Designing a minibinder against a gammaproteobacterial thioesterase domain-containing protein

A phenylalanine in a loop is the most distinctive residue of the site on this target, a thioesterase domain-containing protein from Gammaproteobacteria. The site also includes charged helical residues and strands bearing valines, isoleucines and a methionine.

Target sequence: MTESTNLPFRFRFRVRYGECDAQSVVFNARYADYVDISVNEYIRVLFGDYQNLLNQDLDIQVVSLTVNYRAPARFDDVLEARIRAGRIGNTSFTVHLEFYRYGDGLLVAGADITYVLIQPSTMTKTPVPDAIRKTLEEGAPGVLLSHAGEQVQDR

Starting binder, 89 residues: MNYHPPESGWSPEERPYVRELVRLIKQGEPVHQKIVDFLLSDDEGKNMEQHQKNVKEMRAIVKKLNAAEAEFQEKFGKESGVVAPPPFR

Predicted complex (target, then binder):
């Protein structure tokens, strides 16, 4: 029970039938969507309602995504994304994700996504404010959010 | 980058709608790349007028894409399964 506080933010979701090929294996391209939904939940945990960011004329724009595929995921697998900030620059930051298969802990994929902080009114980049930088540096260690309905192990 | 499953995963009735989603994504990719190039540049001032044209064009494409996905979901009661790169979310 106590070791979970050393893990980064964890987000669990279940692989759906429509995300898979005829052999029930997740299409590689689907990982772009998995990254997107996982980061959206990370942003919500860190900053609350996304509208709060928009009301400050702040938004994030993807400028790079790299996915490294390690093993297949299949229909009805539960994947656990582990999510943390990487480098935080003046106007940009990277988020690191690892997707593990829940149950046996197999690393299925890793991803790095880089955002530029923008003012959406002009679509121009803006420096990362100190409060946002500090929140990204802190992350959400020990926090678990599950959309998967998995059976919790006795811990 | 593959942005959708093979067409064999959709019914004949679904396929024209999927093709329109894919067409819009492909239309948007080069426009999005111009926006990314601007955001990564060291001299935003030199290209601001063209950048604003690109932003307007991209927003129009995203609006059409969202409407096309909504139409698919209304007609078929499910997500299309077409995966746009993150800029189109």
């Amino acid at each position: 029970m106590t070791e979970s506080t050393n893990l980064p933010f964890r987000f669990r979701f279940r692989v759906r039938y429509g995300e898979c090929d005829a052999q029930s294996v997740v299409f590689n391209a689907r990982y772009a969507d998995y990254v997107d939904i996982s980061v959206n939940e990370y942003i919500r945990v860190l900053f609350g309602d996304y509208q709060n960011l928009l009301n400050q004329d702040l938004d994030i724009q993807v400028v790079s995504l790299t996915v490294n595929y390690r093993a297949p995921a299949r229909f009805d697998d539960v994947l656990e994304a582990r999510i943390r900030a990487g480098r935080i620059g003046n106007t940009s930051f990277t988020v690191h994700l690892e997707f593990y298969r829940y149950g046996d802990g197999l690393l299925v994929a890793g991803a790095d996504i880089t955002y530029v902080l923008i003012q959406p009114s002009t679509m121009t980049k803006t420096p990362v404010p100190d409060a946002i930088r500090k929140t990204l540096e802190e992350g959400a260690p020990g926090v678990l959010l599950s959309h998967a309905g998995e059976q919790v192990q006795d811990r | 980058m593959n942005y959708h499953p093979p067409e064999s995963g959709w019914s004949p009735e679904e396929r024209p709608y999927v093709r329109e989603l894919v067409r819009l994504i492909k239309q948007g990719e080069p426009v999005h790349q111009k926006i990314v190039d601007f955001l990564l540049s060291d001299d935003e001032g030199k290209n601001m007028e063209q950048h604003q044209k690109n932003v307007k064009e991209m927003r129009a494409i995203v609006k059409k894409l969202n409407a096309a996905e909504a139409e698919f979901q209304e007609k078929f009661g499910k997500e299309s399964g077409v995966v746009a790169p993150p800029p189109f979310r």

All structures and outcomes here are computed rather than measured, so every verdict on binding is a prediction drawn from a modelled interface. Changes are always to the binder, and each variant is built on and compared with the incumbent, the best design so far.

1. P87K leaves the modelled interface about level, so the starting design stays. Proline only grazes target Q61, whereas lysine hydrogen-bonds to it through the backbone and rests against target V62. Binder P86 loses its own contact with V62, which may offset the gain.

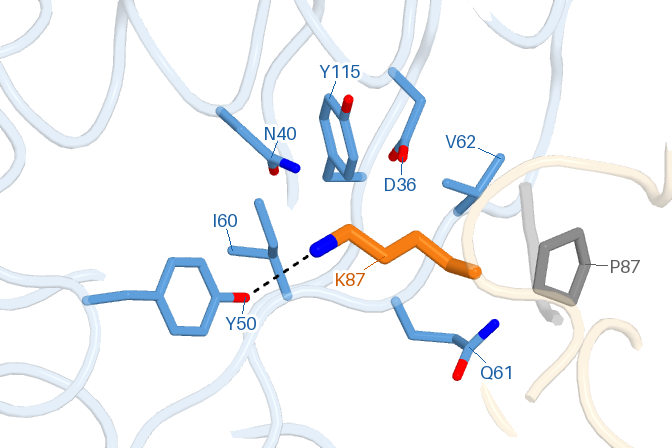
P87K near target Q61 and V62, with the old side chain gray, the new one orange and target residues blue. Throughout, dashed lines are the polar contacts of just the one model drawn; only those that persist from model to model count as bonds in the text.

2. With K78R+V83I+P87K, the modelled interface improves, and this becomes the incumbent. In the binder's C-terminal loop, valine touches target R30, while the larger isoleucine also reaches A29. Position 78 has no steady contact either way, and K87 only brushes the target. At the other terminus, binder N2 gains a hydrogen bond to target D21, and binder Y3 settles against target N28.

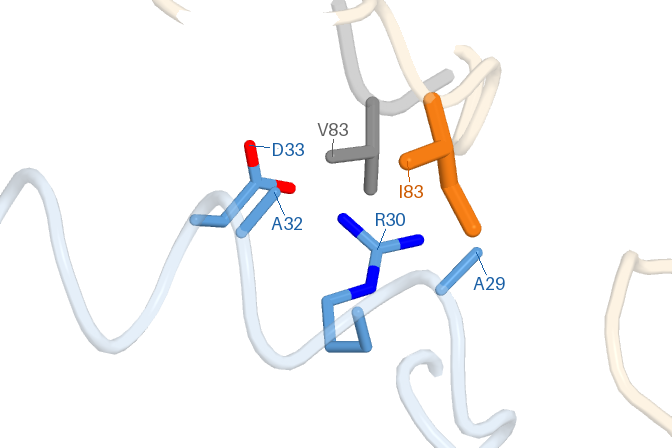
V83I beside target A29 and R30.

3. I83V+K87P makes the modelled interface deteriorate and is dropped. Position 83 lets go of target A29, and the new N-terminal contacts disappear. What remains is K78R alone, so neither it nor P87K suffices singly. That points to isoleucine's extra carbon, though V83I is never tested by itself.

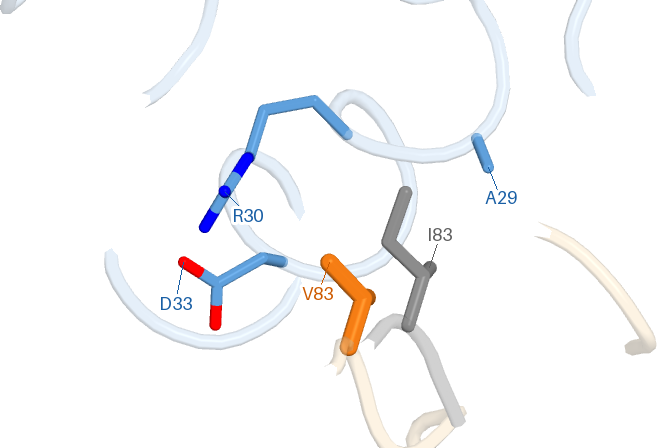
I83V with target A29, R30 and D33.

4. Under F38I+H51L+R89H, the modelled interface deteriorates sharply, and the binder cannot be placed reliably. In the incumbent, F38 and R89 only skim the target, but H51, on the second helix, hydrogen-bonds to the backbone of target M123. A leucine side chain cannot do that, making H51L a plausible but unproven cause.

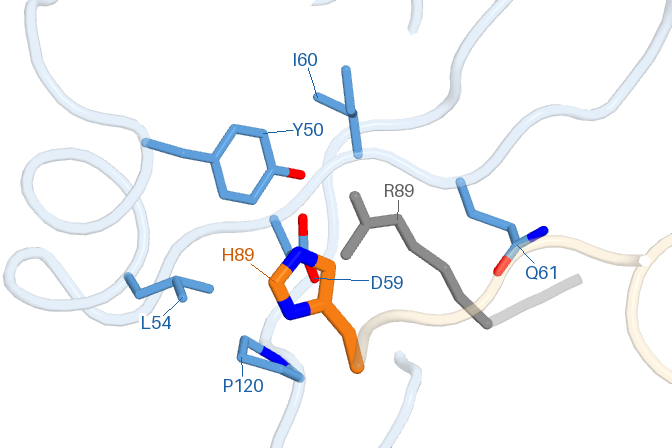
R89H, overlaid on the earlier design's pose, near target Y50, D59, I60 and Q61.

5. E44W+I83M causes a large deterioration in the modelled interface. Tryptophan adds target T124 to the existing K125 contact but removes a negative charge beside that lysine. Methionine keeps target A29 and loses R30, while binder N2 releases target D21 and F27. Either the lost charge or the altered shape at 83 could be responsible.

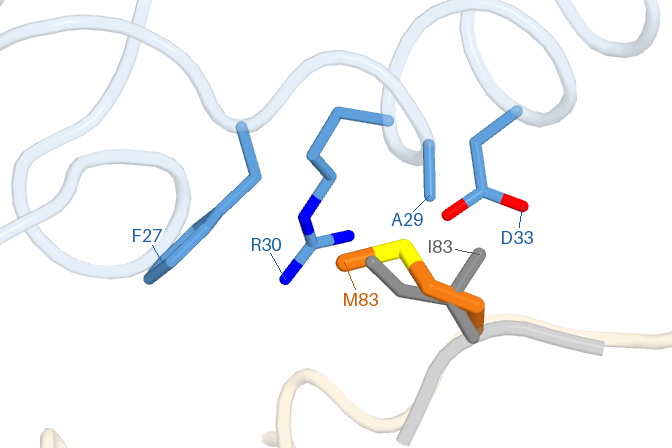
I83M next to target A29 and R30.

6. L39Y+R89L also sends the modelled interface into steep deterioration. L39, on the binder's first helix, nestles among target Q61, I118, M123 and T124. Tyrosine retains these neighbors and also presses on target K125, but the pose shifts and binder N2 loses the same contacts, suggesting the ring is too bulky. Leucine at 89 gives up arginine's faint contacts.

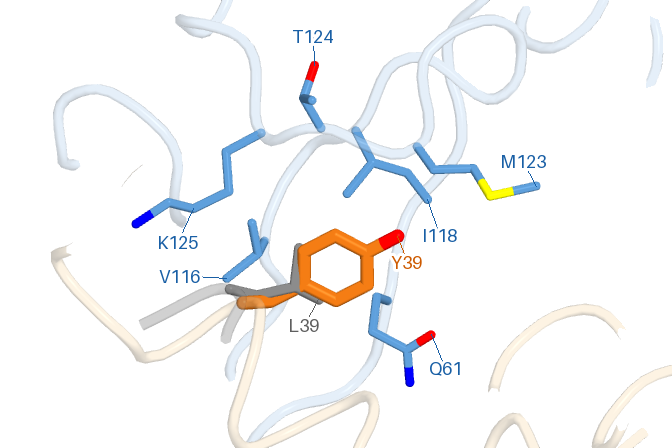
L39Y among target Q61, I118, M123, T124 and K125.

7. With R89K alone, the modelled interface deteriorates. The binder's last residue trades glancing contacts with target Y50, D59, I60 and Q61 for equally light ones with D33 and D36. Binder N2 again parts from target D21 and F27, which the local contacts do not explain.

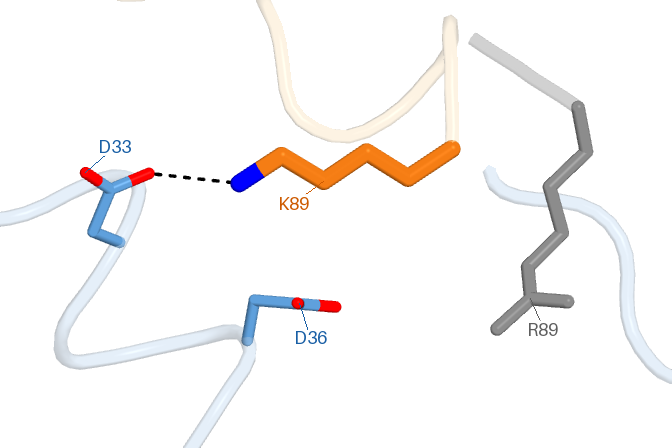
R89K near target D33 and D36, with the old binder overlaid on the new pose.

8. Y3L+E44S+K87N yields a poorer modelled interface. Binder Y3 pairs its backbone with target N28 and A29 and lies against target Y69; leucine keeps only a contact with A29. The aromatic ring may therefore help position the backbone. Serine also falls short of target K125, while asparagine meets target V62, so the cause is not isolated.

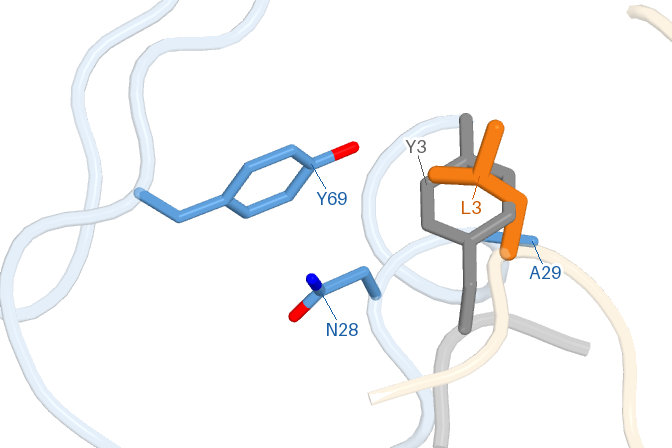
Y3L with target N28, A29 and Y69.

9. After Y3H+P5F, the modelled interface deteriorates. Histidine holds none of tyrosine's contacts, and position 5 leaves target F27 to graze Y17 and C20. Having a ring at each position is apparently not enough; tyrosine's size and proline's rigidity may both matter.

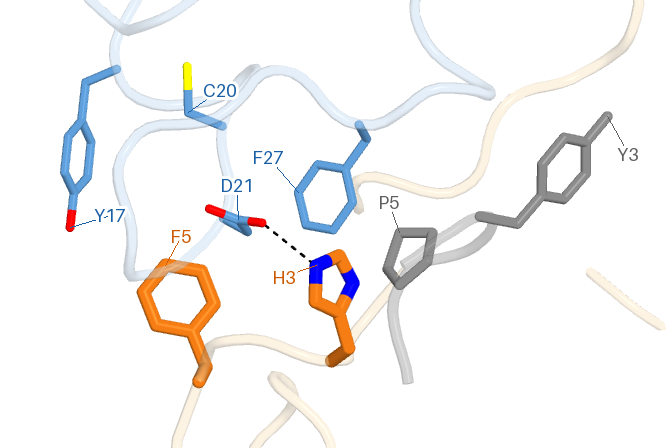
Y3H+P5F near target Y17, C20, D21 and F27, with the old binder overlaid on the new pose.

10. E44H+E79I brings a deterioration of the modelled interface. Position 44 loses target K125, and loop position 79 loses its salt bridge to target R16. Both changes remove an acid facing a basic residue, so reduced charge complementarity is a reasonable reading, although binder N2 loses contacts too.

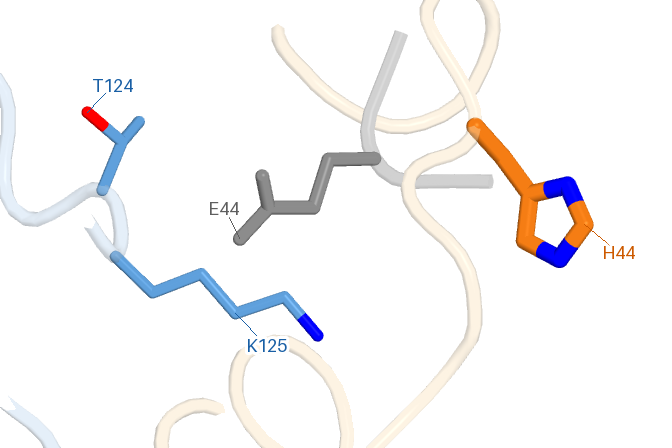
E44H beside target T124 and K125.

11. G9Y improves the modelled interface and is carried forward. Glycine makes no lasting contact, whereas tyrosine lies against target F27 and hydrogen-bonds to the backbone of target G18. A ring tipped with a hydroxyl suits this pairing of aromatic and polar groups, and seems to outweigh the lost backbone bond from binder G81 to target R30.

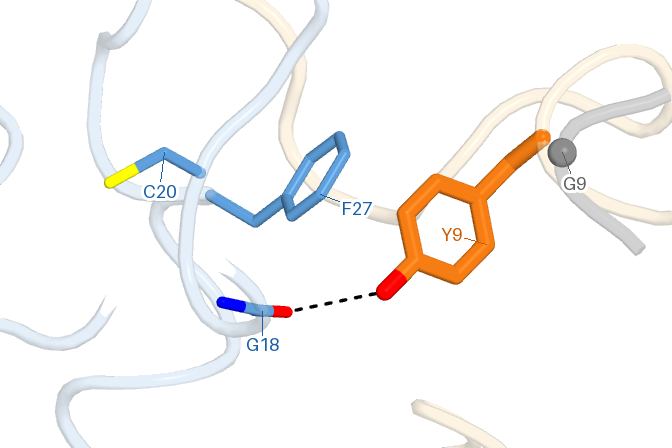
G9Y with target G18, C20 and F27.

12. H4M+G81S makes little difference to the modelled interface and is not kept. Methionine touches target A29 just as histidine does. Where glycine only brushes target R30, serine bonds to both R30 and G18. Other contacts come and go, including the loss of binder Y3 against target Y69, so the effects may cancel.

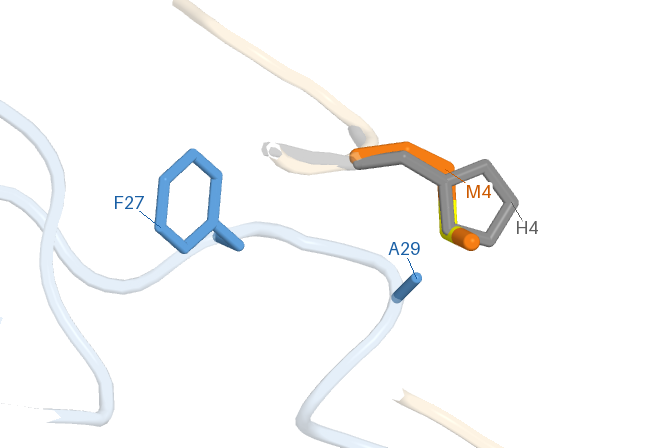
H4M near target F27 and A29.

13. With Y9S+H51K+I83D, the modelled interface deteriorates severely, leaving no trustworthy pose. The changes remove the ring on target F27, replace the histidine bonded to target M123, and put a charge where isoleucine meets target A29 and R30. Any of these could contribute.

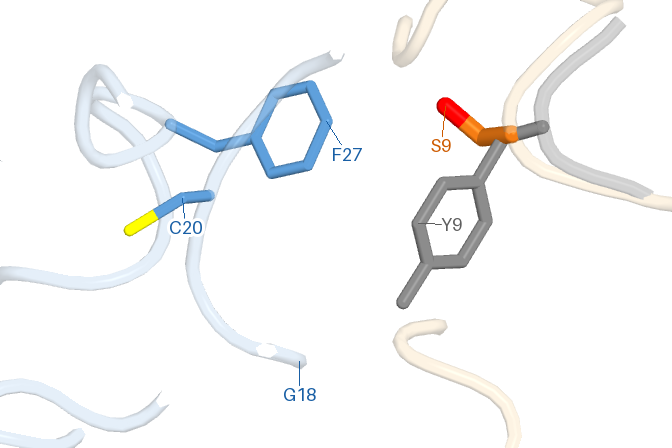
Y9S, overlaid on the earlier design's pose, near target G18 and F27.

14. H32F+R89K improves the modelled interface and becomes the incumbent. R89, which by now forms salt bridges with target D33 and D36, gives way to a lysine that pairs with target D59 and hydrogen-bonds to Y50, the I60 backbone and, through its own backbone, Q61. Binder K87 takes over target D36. On the first helix, phenylalanine gives up histidine's hydrogen bond to target Q61, perhaps freeing it for the binder's tail. Since R89K alone is unfavorable in variant 7, its effect seems to depend on its surroundings.

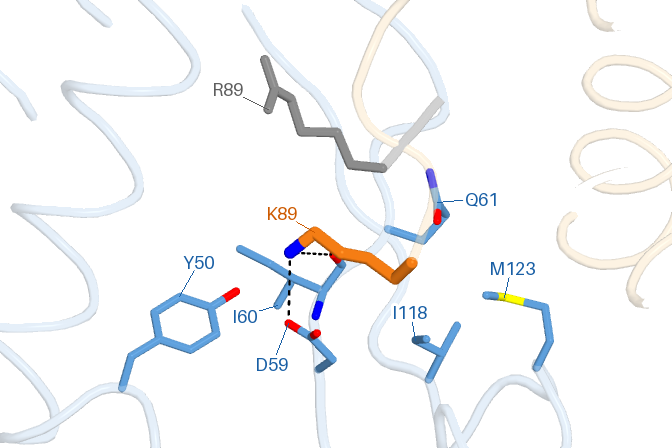
R89K near target Y50, D59, I60 and Q61, with the old binder overlaid on the new pose.

15. E44Q holds the modelled interface steady and is not adopted. Glutamine stays against target K125 and adds a hydrogen bond to its backbone, while binder Y3 loses one to target N28. Charge at 44 thus appears dispensable when a polar side chain of similar length takes over.

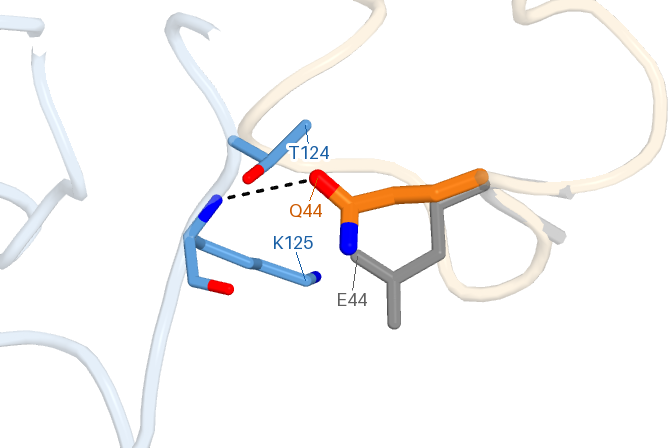
E44Q beside target T124 and K125.

16. P5Q+P6R+K87H makes the modelled interface deteriorate, and the incumbent stands. Glutamine preserves proline's contact with target F27, but arginine does not, and binder N2 and Y3 lose their backbone bonds to target N28, possibly because the loop is less rigid. Histidine also forfeits lysine's salt bridge to target D36 and its backbone bond to target Q61.

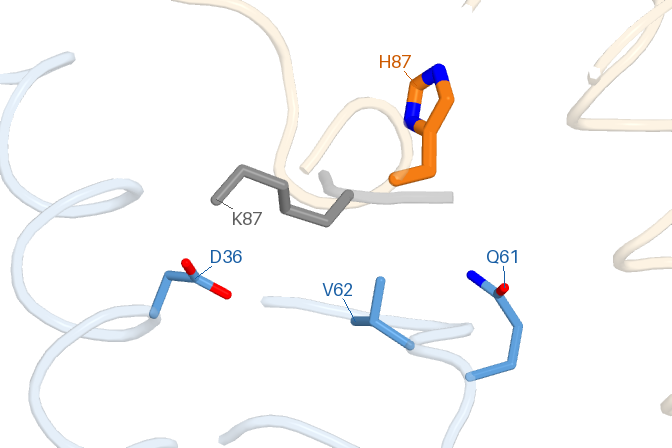
K87H with target D36, Q61 and V62.

The best design is variant 14, which carries G9Y+H32F+K78R+V83I+P87K+R89K. Its interface is modelled with confidence and is predicted to be far better than that of the starting binder.

Final sequence: MNYHPPESYWSPEERPYVRELVRLIKQGEPVFQKIVDFLLSDDEGKNMEQHQKNVKEMRAIVKKLNAAEAEFQEKFGRESGVIAPPKFK

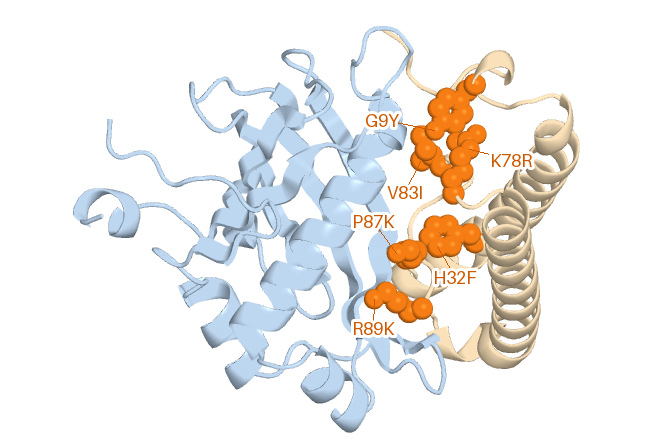
The final complex, with the target pale blue, the binder pale orange and side chains that differ from the start as orange spheres.

Around target F27, the predictions favor an N-terminal loop with prolines at binder positions 5 and 6 and tyrosine at 9, the only improvement traced to a single change. Binder N2 and Y3 secure this stretch to target D21, N28 and A29, and N2 loses contacts in many of the poorer variants.

Along the target's strands, they favor leucine over tyrosine at binder position 39, glutamate or glutamine at 44 facing target K125, and histidine at 51 for the backbone of target M123. The evidence for 39 and 51 comes only from combined changes. Binder V36 and L40 cover target V63 but are never varied.

In the C-terminal loop, the predictions favor an acid at 79 for target R16, isoleucine at 83 across target A29 and R30, and, with binder F32 present, lysines at 87 and 89 for target D36 and D59. They disfavor variants that disturb the N-terminal tyrosines and prolines, enlarge L39, replace H51, or put methionine or aspartate at 83.